# Reshaping a nanobody loop against a Vibrio LprI domain protein

A tryptophan on a strand, with other aromatic residues on nearby loops, marked the binding site on this target, a lysozyme inhibitor LprI N-terminal domain-containing protein from Vibrio. The binder was a 126-residue nanobody. All structures and binding outcomes here were computed, and none came from an experiment.

Target sequence: MRLLALTLLVWTLSTPLTFAQPSFDCTLASQVAEKVICGSKELSQLDQKITQRYLDTLESAQDDITSLRQTQRQWLMERNKCEYGFDCILQQSLQRLRELNSSYSEPFSWGGVLRQSPSLDAARVGSTYERQPITVLAQQSEYWNGYPWFKVVANGLQAYQWGGIICDPSMPDKTYCEE

Starting nanobody: QVQLVESGGGLVQAGGSLRLSCAVSGRISSIKLMGWFRQAPGKEREFVAGIDLSDDTTYVADSAKGRFTISRDNAKNSVYLQMDSLKPEDTALYYCAAAQGPPKKYLFMLPVILYWGQGTQVTVSS

Computed backbone of the complex, before any changes:
Amino acid sequence: MRLLALTLLVWTLSTPLTFAQPSFDCTLASQVAEKVICGSKELSQLDQKITQRYLDTLESAQDDITSLRQTQRQWLMERNKCEYGFDCILQQSLQRLRELNSSYSEPFSWGGVLRQSPSLDAARVGSTYERQPITVLAQQSEYWNGYPWFKVVANGLQAYQWGGIICDPSMPDKTYCEE
Amino acid sequence: QVQLVESGGGLVQAGGSLRLSCAVSGRISSIKLMGWFRQAPGKEREFVAGIDLSDDTTYVADSAKGRFTISRDNAKNSVYLQMDSLKPEDTALYYCAAAQGPPKKYLFMLPVILYWGQGTQVTVSS
């Protein structure tokens, strides 16, 4: 019976969306790609960004509603073809964000240390240069000096970088985009 | 790819002076910020003084204002910290630091610093 898995479901029912759930009900997920998203906080947060941007675009659309709905459905089909492919889902999701917002700029780093975990004490695993394009996977719960840490992809590696040296235009209150 | 080598530390009497040097080598064209941090036993590493190499603007921590001066010599690829009127509270391991170009709001914060020297000890005795 599905209730025998309740220890995880009960814990999630009483908490806010800080669990980084996707925009869909994971108990109803039927596609392999949806299950991969549900198992990843990073992909779940990205899914929420896409859905929110889609809904914002849909709300402001005047003559493009049918086309916008069709392209969203088509994108979902292409994403689902990724099946278990984490990187495939990630790249499809980033491309969709660019398509939904013609003014959307890719996140970038102002230059700094890439770390093994979201802490100043964590070992360095690399660095970014000024205005280096990066992929932002997920906001972390750890804060330093008013900004959270983020899990990112940079230099082909997953690593952590402090949000005060990242510009993600989709998160202007959690990153820093002023020059 | 960038190496920082400090020198000039040592033992000095209170009220005395020391001049720290930091020689920079490697791919130095990407470095836009340089400065000095210090760490006393049991304390966090803290900012002392820094310089923005793009416009030579200098920054000095409140604890060091009026006593410490940062400068650079482009021909020698070196940065200097002149420390005057030294106090026992200035006793620490002093690190040279460098960064590529963080936002101006966060110029000398720890997440910004890409390269560290190994440190030079400054000991101020009464």
């Amino acid at each position: 019976m599905r209730l025998l898995a309740l220890t995880l479901l009960v814990w999630t029912l009483s908490t806010p969306l800080t669990f980084a759930q996707p925009s869909f009900d994971c108990t109803l997920a039927s596609q392999v790609a949806e299950k991969v998203i549900c198992g990843s906080k990073e992909l779940s947060q990205l899914d929420q960004k896409i859905t929110q941007r889609y809904l914002d675009t849909l709300e402001s659309a005047q003559d493009d509603i049918t086309s916008l709905r069709q392209t969203q459905r088509q994108w979902l089909m292409e994403r689902n073809k990724c099946e278990y492919g984490f990187d495939c889902i990630l790249q499809q999701s980033l491309q969709r964000l660019r398509e939904l917002n013609s003014s959307y700029s890719e996140p970038f780093s102002w230059g700094g240390v890439l770390r093994q975990s979201p802490s100043l004490d964590a070992a360095r695993v690399g660095s970014t240069y000024e205005r280096q394009p990066i992929t932002v996977l997920a906001q972390q719960s750890e804060y330093w000096n008013g900004y959270p840490w983020f899990k990112v992809v940079a230099n082909g590696l997953q690593a952590y970088q402090w949000g005060g040296i990242i510009c993600d235009p989709s998160m202007p209150d959690k990153t820093y985009c002023e020059e | 790819q960038v190496q920082l080598v400090e020198s000039g530390g040592g033992l000095v009497q209170a009220g005395g002076s020391l001049r720290l040097s930091c020689a920079v080598s490697g791919r130095i064209s990407s470095i836009k910020l340089m400065g000095w941090f210090r760490q006393a036993p049991g304390k966090e590493r803290e900012f002392v003084a820094g310089i923005d190499l793009s416009d030579d603007t200098t920054y000095v921590a409140d604890s060091a204002k009026g006593r410490f001066t940062i400068s650079r010599d482009n021909a020698k690829n070196s940065v200097y910290l002149q420390m005057d009127s030294l106090k026992p509270e200035d006793t620490a391991l002093y690190y040279c630091a460098a960064a590529q170009g963080p936002p101006k709001k966060y110029l000398f914060m720890l997440p910004v610093i890409l390269y560290w020297g190994q440190g030079t000890q400054v000991t101020v005795s009464s």

Numbering runs sequentially along each chain, not by an antibody scheme. That tryptophan, target W162, met the nanobody's CDR3, which also reached target W110, L120, W144, Y147 and Y176. From CDR1, K32 formed a salt bridge with target E130. Every substitution below was in the binder's CDR3 and was made on the parent sequence, meaning the best design so far.

## Trial 1: Q100K+I113V

Binder Q100 grazed target T128, Y129 and E130, while I113 brushed target V113. Against the parent sequence, the predicted outcome was a loss. No reliable pose emerged, and such faint original contacts did not explain why.

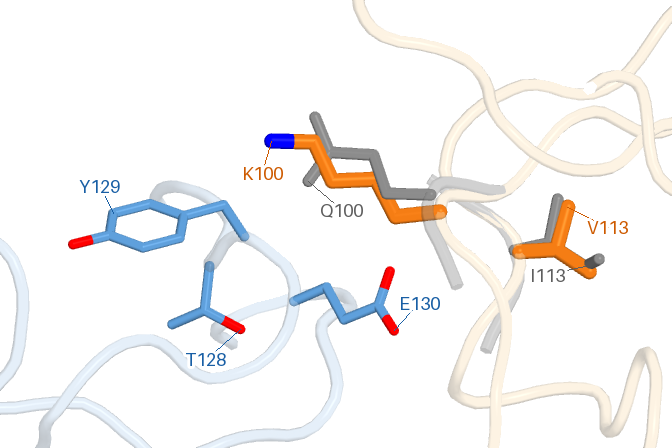
Q100K+I113V near target T128, Y129 and E130, with old side chains gray, new ones orange and target residues blue. The close-ups each come from a single predicted structure, whose polar contacts are dashed; only those that persist from model to model count as bonds in the text.

## Trial 2: P111N+V112Y

P111 rested against target L120, W144 and W162, and V112 skimmed target G111, G112 and I165. In a word, the prediction was worse, and the binder could not be placed confidently. A polar asparagine may have suited proline's greasy surroundings poorly, though the bulky tyrosine could also have interfered.

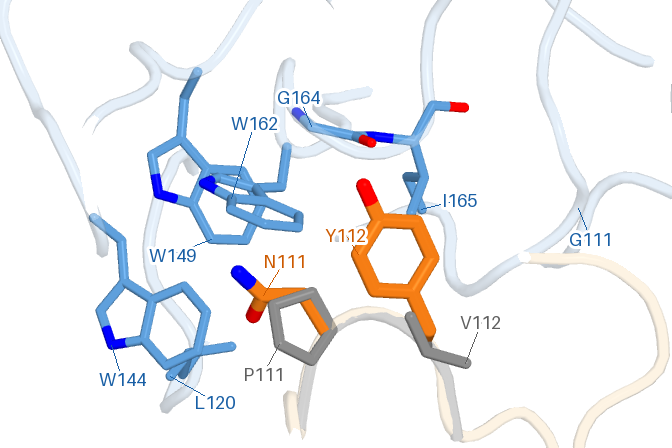
P111N+V112Y laid onto the parent's pose, near target L120, W144, W162 and I165.

## Trial 3: Q100L+P111Y

Q100 lay at the fringe near target Y129, and P111 in the hydrophobic patch around target W162. The pair reduced predicted binding and left the pose uncertain. Tyrosine could have crowded a space fitted to proline, or freed a backbone that proline had restrained.

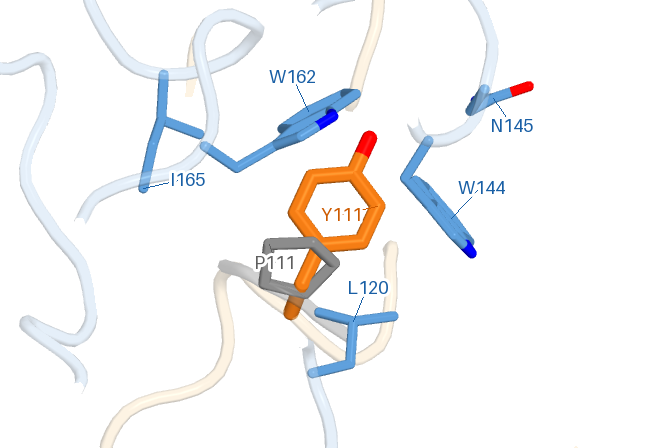
P111Y beside target L120, W144 and W162.

## Trial 4: Y106T+L110D

Y106 hydrogen-bonded to target Y147 and lay against it, W162, G164 and Y176, while L110 leaned on target L120. The computed outcome was a loss of binding, without a dependable pose. Either change was a plausible cause, since threonine gave up a broad ring and aspartate brought charge to a nonpolar contact.

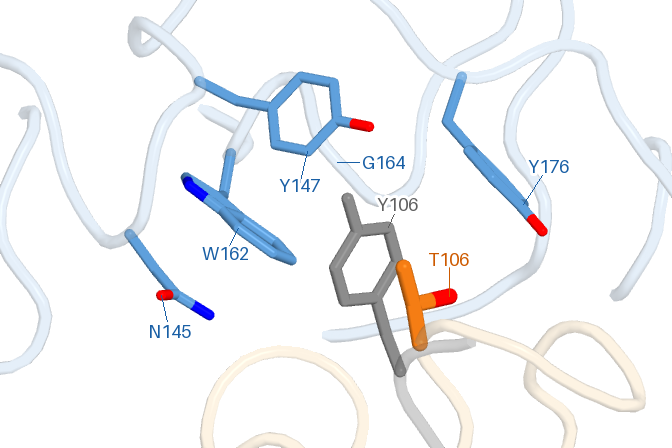
Y106T among target Y147, W162, G164 and Y176.

## Trial 5: V112I+I113A

V112 only grazed target G111, G112 and I165, as I113 did target V113. The variant was predicted to bind more loosely than the parent sequence, and its placement was unresolved. The contacts offered no explanation, although these side chains may have helped support the loop itself.

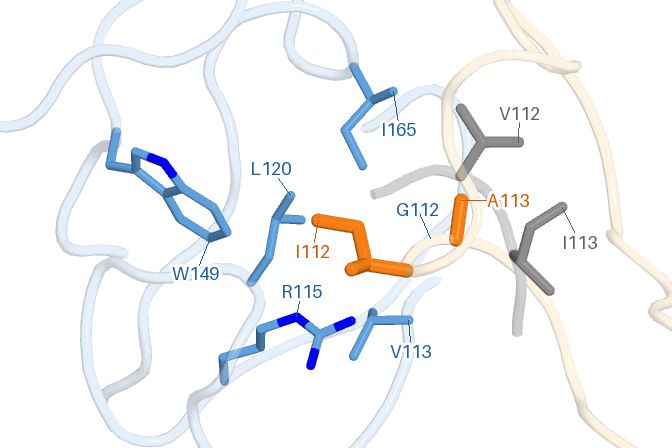
V112I+I113A laid onto the parent's pose, near target G112, V113 and I165.

## Trial 6: Q100W+P103S

Q100 made only glancing contact around target Y129, whereas P103 sat against target W110 and Y176. For predicted binding this was a wash, and the parent sequence stayed. The new tryptophan packed against Y129, while the serine kept W110 but lost Y176, so a gain may have offset a loss.

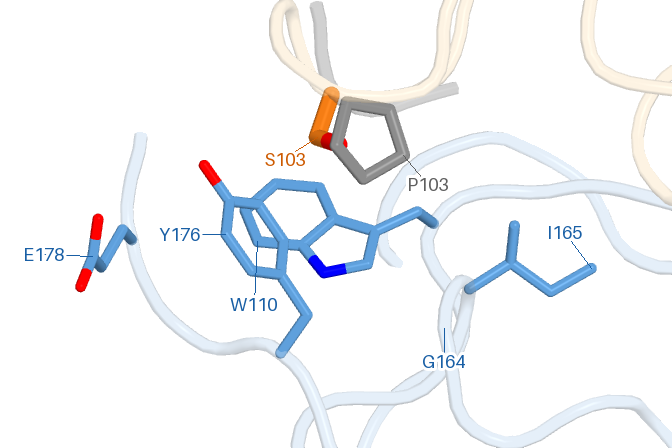
P103S near target W110 and Y176.

## Trial 7: P103L+L110N

P103 touched target W110 and Y176, and L110 covered target L120. The prediction came out worse, with no trustworthy pose. As in trial 4, a polar group had replaced L110, hinting that target L120 preferred a hydrophobic partner.

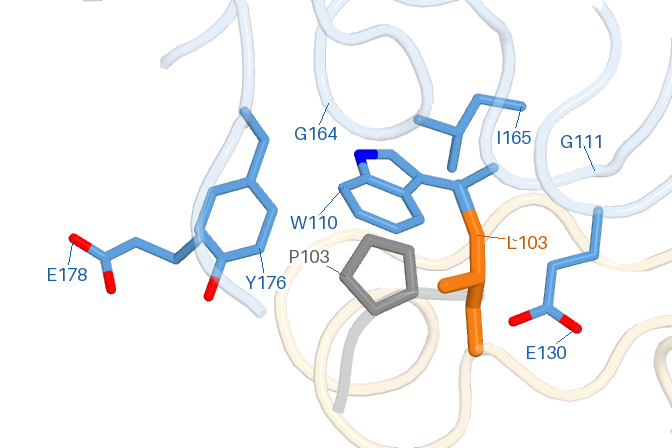
P103L near target W110, I165 and Y176.

## Trial 8: P103L+L114N

P103L returned at the W110 and Y176 contact, now with a change at L114, which lay on target G112 and made a backbone hydrogen bond to target R124. This did essentially nothing to predicted binding and was not kept. Leucine 103 retained both aromatic partners and added target I165, while asparagine 114 traded the R124 bond for one to the G112 backbone. That P103L was tolerated here pointed toward L110N as the trouble in trial 7.

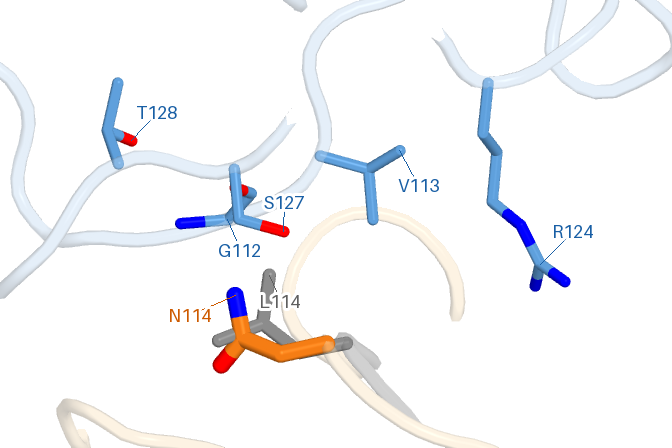
L114N near target G112, R124 and S127.

## Trial 9: Y106F+I113F

Y106 sat among target Y147, W162, G164 and Y176, hydrogen-bonded to the first, and I113 lightly touched target V113. The outcome was a predicted gain in binding, and this variant became the parent sequence.

F106 kept all four packing partners without the hydrogen bond, suggesting that the ring mattered more than the hydroxyl. Binder K105 now bonded to Y147, and Q100 to the backbone of target E130. F113 remained marginal at the interface, but the credit could not be divided between the two substitutions.

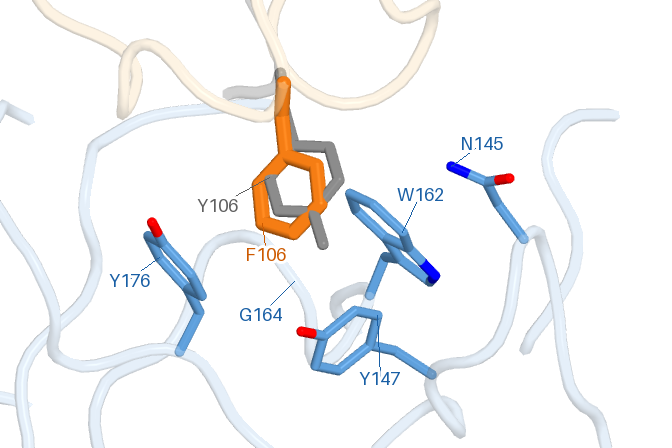
Y106F among target Y147, W162, G164 and Y176.

## Trial 10: Q100W+M109Y

Q100 now packed against target Y129 and E130 and bonded to the latter's backbone, while M109 lay on target W144 and N145. Modelled binding was looser than the parent's, with no settled pose. Q100W had been tolerated in trial 6, but here it would have removed a newly formed bond. A rigid tyrosine might also have fitted less well than flexible methionine.

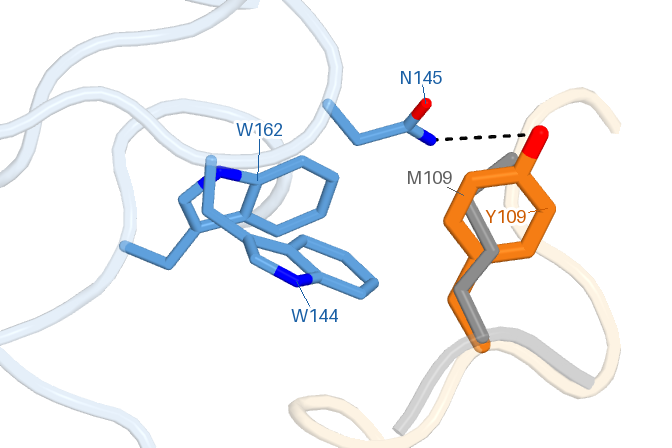
M109Y beside target W144, N145 and W162.

## Trial 11: K105Q+F106L

K105 bonded to target Y147 and lay along Y176, next to F106 in the aromatic cluster. The comparison predicted a loss, and the complex could not be modelled confidently. Leucine probably could not match the ring's flat surface, though removing the lysine's charge may have contributed.

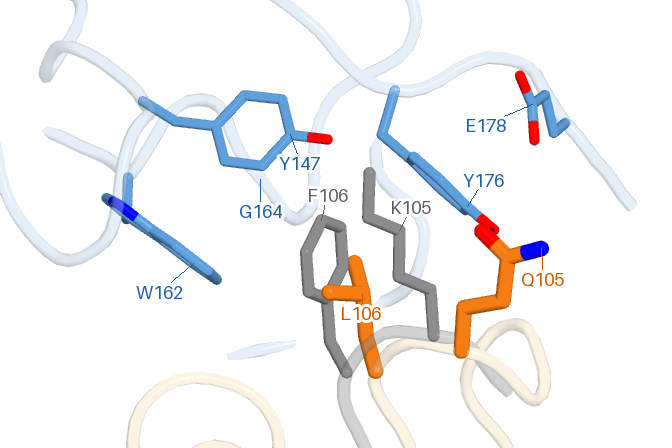
K105Q+F106L near target Y147, W162 and Y176.

## Trial 12: G101Y+F106L

G101 skirted target W110 and E130, and F106 packed against target Y147, W162, G164 and Y176. The forecast was worse, again without a credible pose. Every variant lacking an aromatic ring at 106 had now fared poorly, although here the loop may also have missed glycine's flexibility.

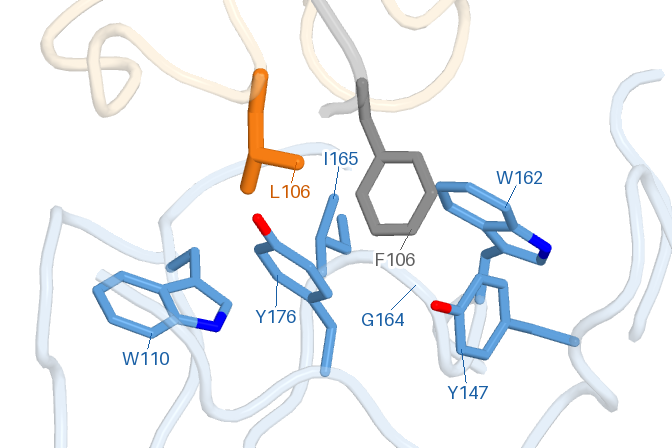
F106L among target W110, Y147, W162 and Y176.

## Trial 13: P111H+L114S

P111 nestled against target L120, W144 and W162. L114 contacted target G112, V113 and S127, with its backbone bonded to R124. Predicted binding fell sharply, and no convincing pose remained. Both changes made nonpolar contacts more polar, and the repeated losses on replacing P111 suggested that its compact ring was hard to imitate.

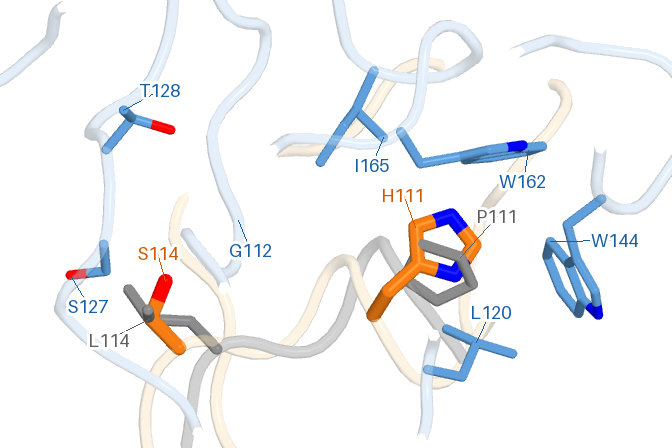
P111H+L114S near target G112, L120, S127, W144 and W162.

## Trial 14: P102S+L114P

P102 had no steady contact with the target, while L114 lay against target G112, V113 and S127 and bonded to R124. The outcome was a large predicted gain, and the variant became the parent sequence.

The S102 backbone hydrogen-bonded to target E130, plausibly through the amide hydrogen that proline lacks. P114 packed against V113, R124 and S127 and kept the backbone bond to R124. Binder P111 gained a backbone-to-backbone bond with target V113, and Q100 switched its bond from E130 to S127. The K105 bond to target Y147 and the M109 contact with target N145 disappeared. Moving a proline along the loop may have aligned its backbone better with the target strand, but neither substitution was tested alone.

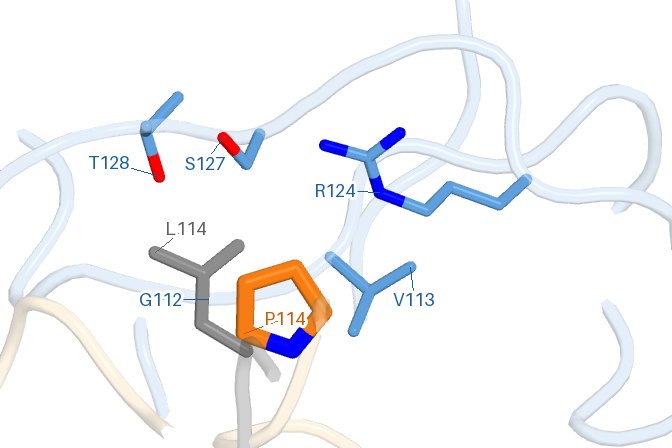
L114P near target V113, R124 and S127.

## Trial 15: P103F+K105R

In this parent, P103 rested on target W110 and K105 on target Y176. The variant was expected to bind more loosely. Yet F103 reached both W110 and Y176, R105 kept Y176, and S102 gained a further bond to target E130. The contacts did not account for the decline.

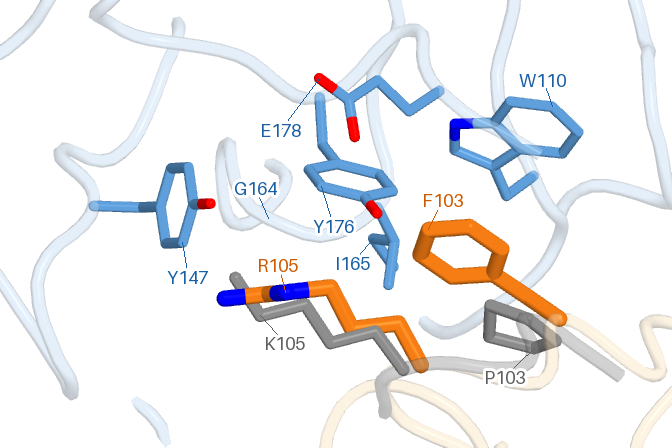
P103F+K105R near target W110, Y147 and Y176.

## Trial 16: K105R+V112L

K105 lay along target Y176, and V112 grazed target G111, G112, V113 and I165. The predicted result was a wash, so the parent sequence stood. R105 held Y176 and L112 stayed peripheral, while binder K104 picked up target E179 and P114 lost its packing against R124. Arginine seemed an acceptable stand-in for lysine, casting suspicion on P103F in trial 15.

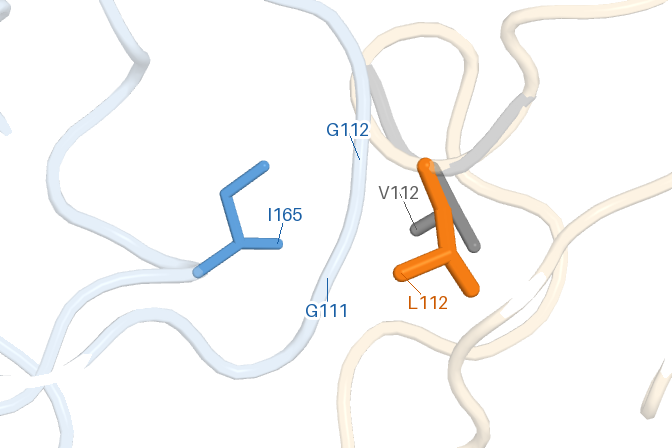
V112L near target G111, G112 and I165.

## Trial 17: G101S+K105R

G101 lightly touched target W110, G111 and E130, and K105 rested on Y176. In the prediction, this pair was far worse. S101 packed against G111 and E130 and bonded to the G111 backbone, R105 kept Y176, and P114 again lost its R124 packing. Since trial 16 had tolerated both K105R and that lost contact, G101S was the likelier cause, perhaps because the loop needed a conformation accessible to glycine.

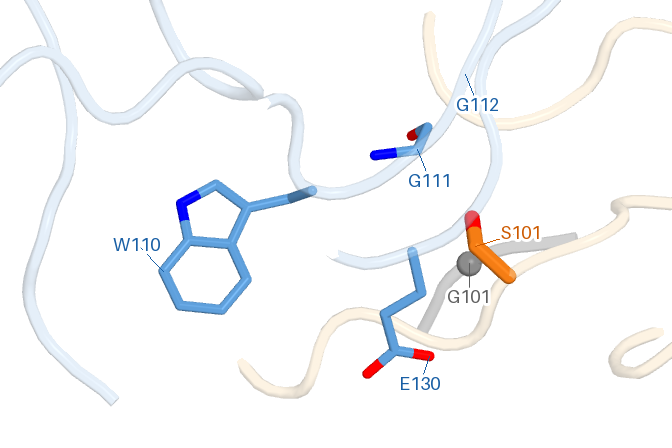
G101S near target W110, G111 and E130.

## What the target wants from a binder

The best design came from trial 14 and carried P102S+Y106F+I113F+L114P. Its predicted binding was far better than the starting nanobody's, with moderate confidence in the modelled interface.

Final sequence: QVQLVESGGGLVQAGGSLRLSCAVSGRISSIKLMGWFRQAPGKEREFVAGIDLSDDTTYVADSAKGRFTISRDNAKNSVYLQMDSLKPEDTALYYCAAAQGSPKKFLFMLPVFPYWGQGTQVTVSS

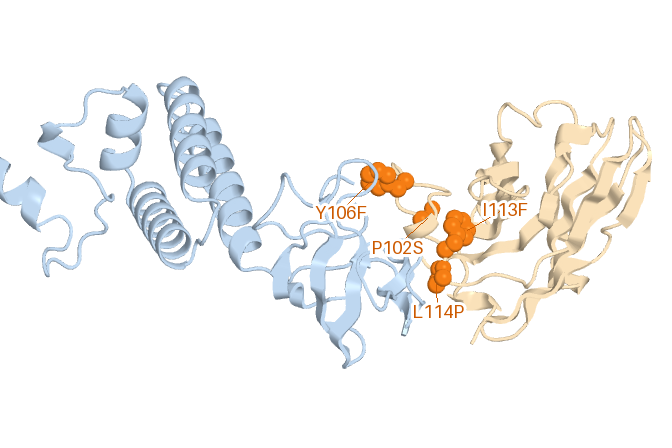
The final complex, with the target pale blue, the binder pale orange and side chains that differ from the start as orange spheres.

The predictions favored a hydrophobic core: an aromatic ring at binder 106 against target Y147, W162, G164 and Y176, proline at 111 against L120, W144 and W162, leucine at 110 on L120, and methionine at 109 on W144. Around it, binder P103 covered target W110, and a long basic side chain at 105 lay along Y176.

They also favored serine at 102 together with proline at 114, in a loop whose backbone bonded to target E130, V113 and R124. Binder K32 paired with E130, and Q100 with S127.

The changes to avoid appeared to be replacing G101 or P111, removing the ring at 106, and making 110 polar, though all these lessons came from paired substitutions. Extra contacts alone did not ensure better predicted binding.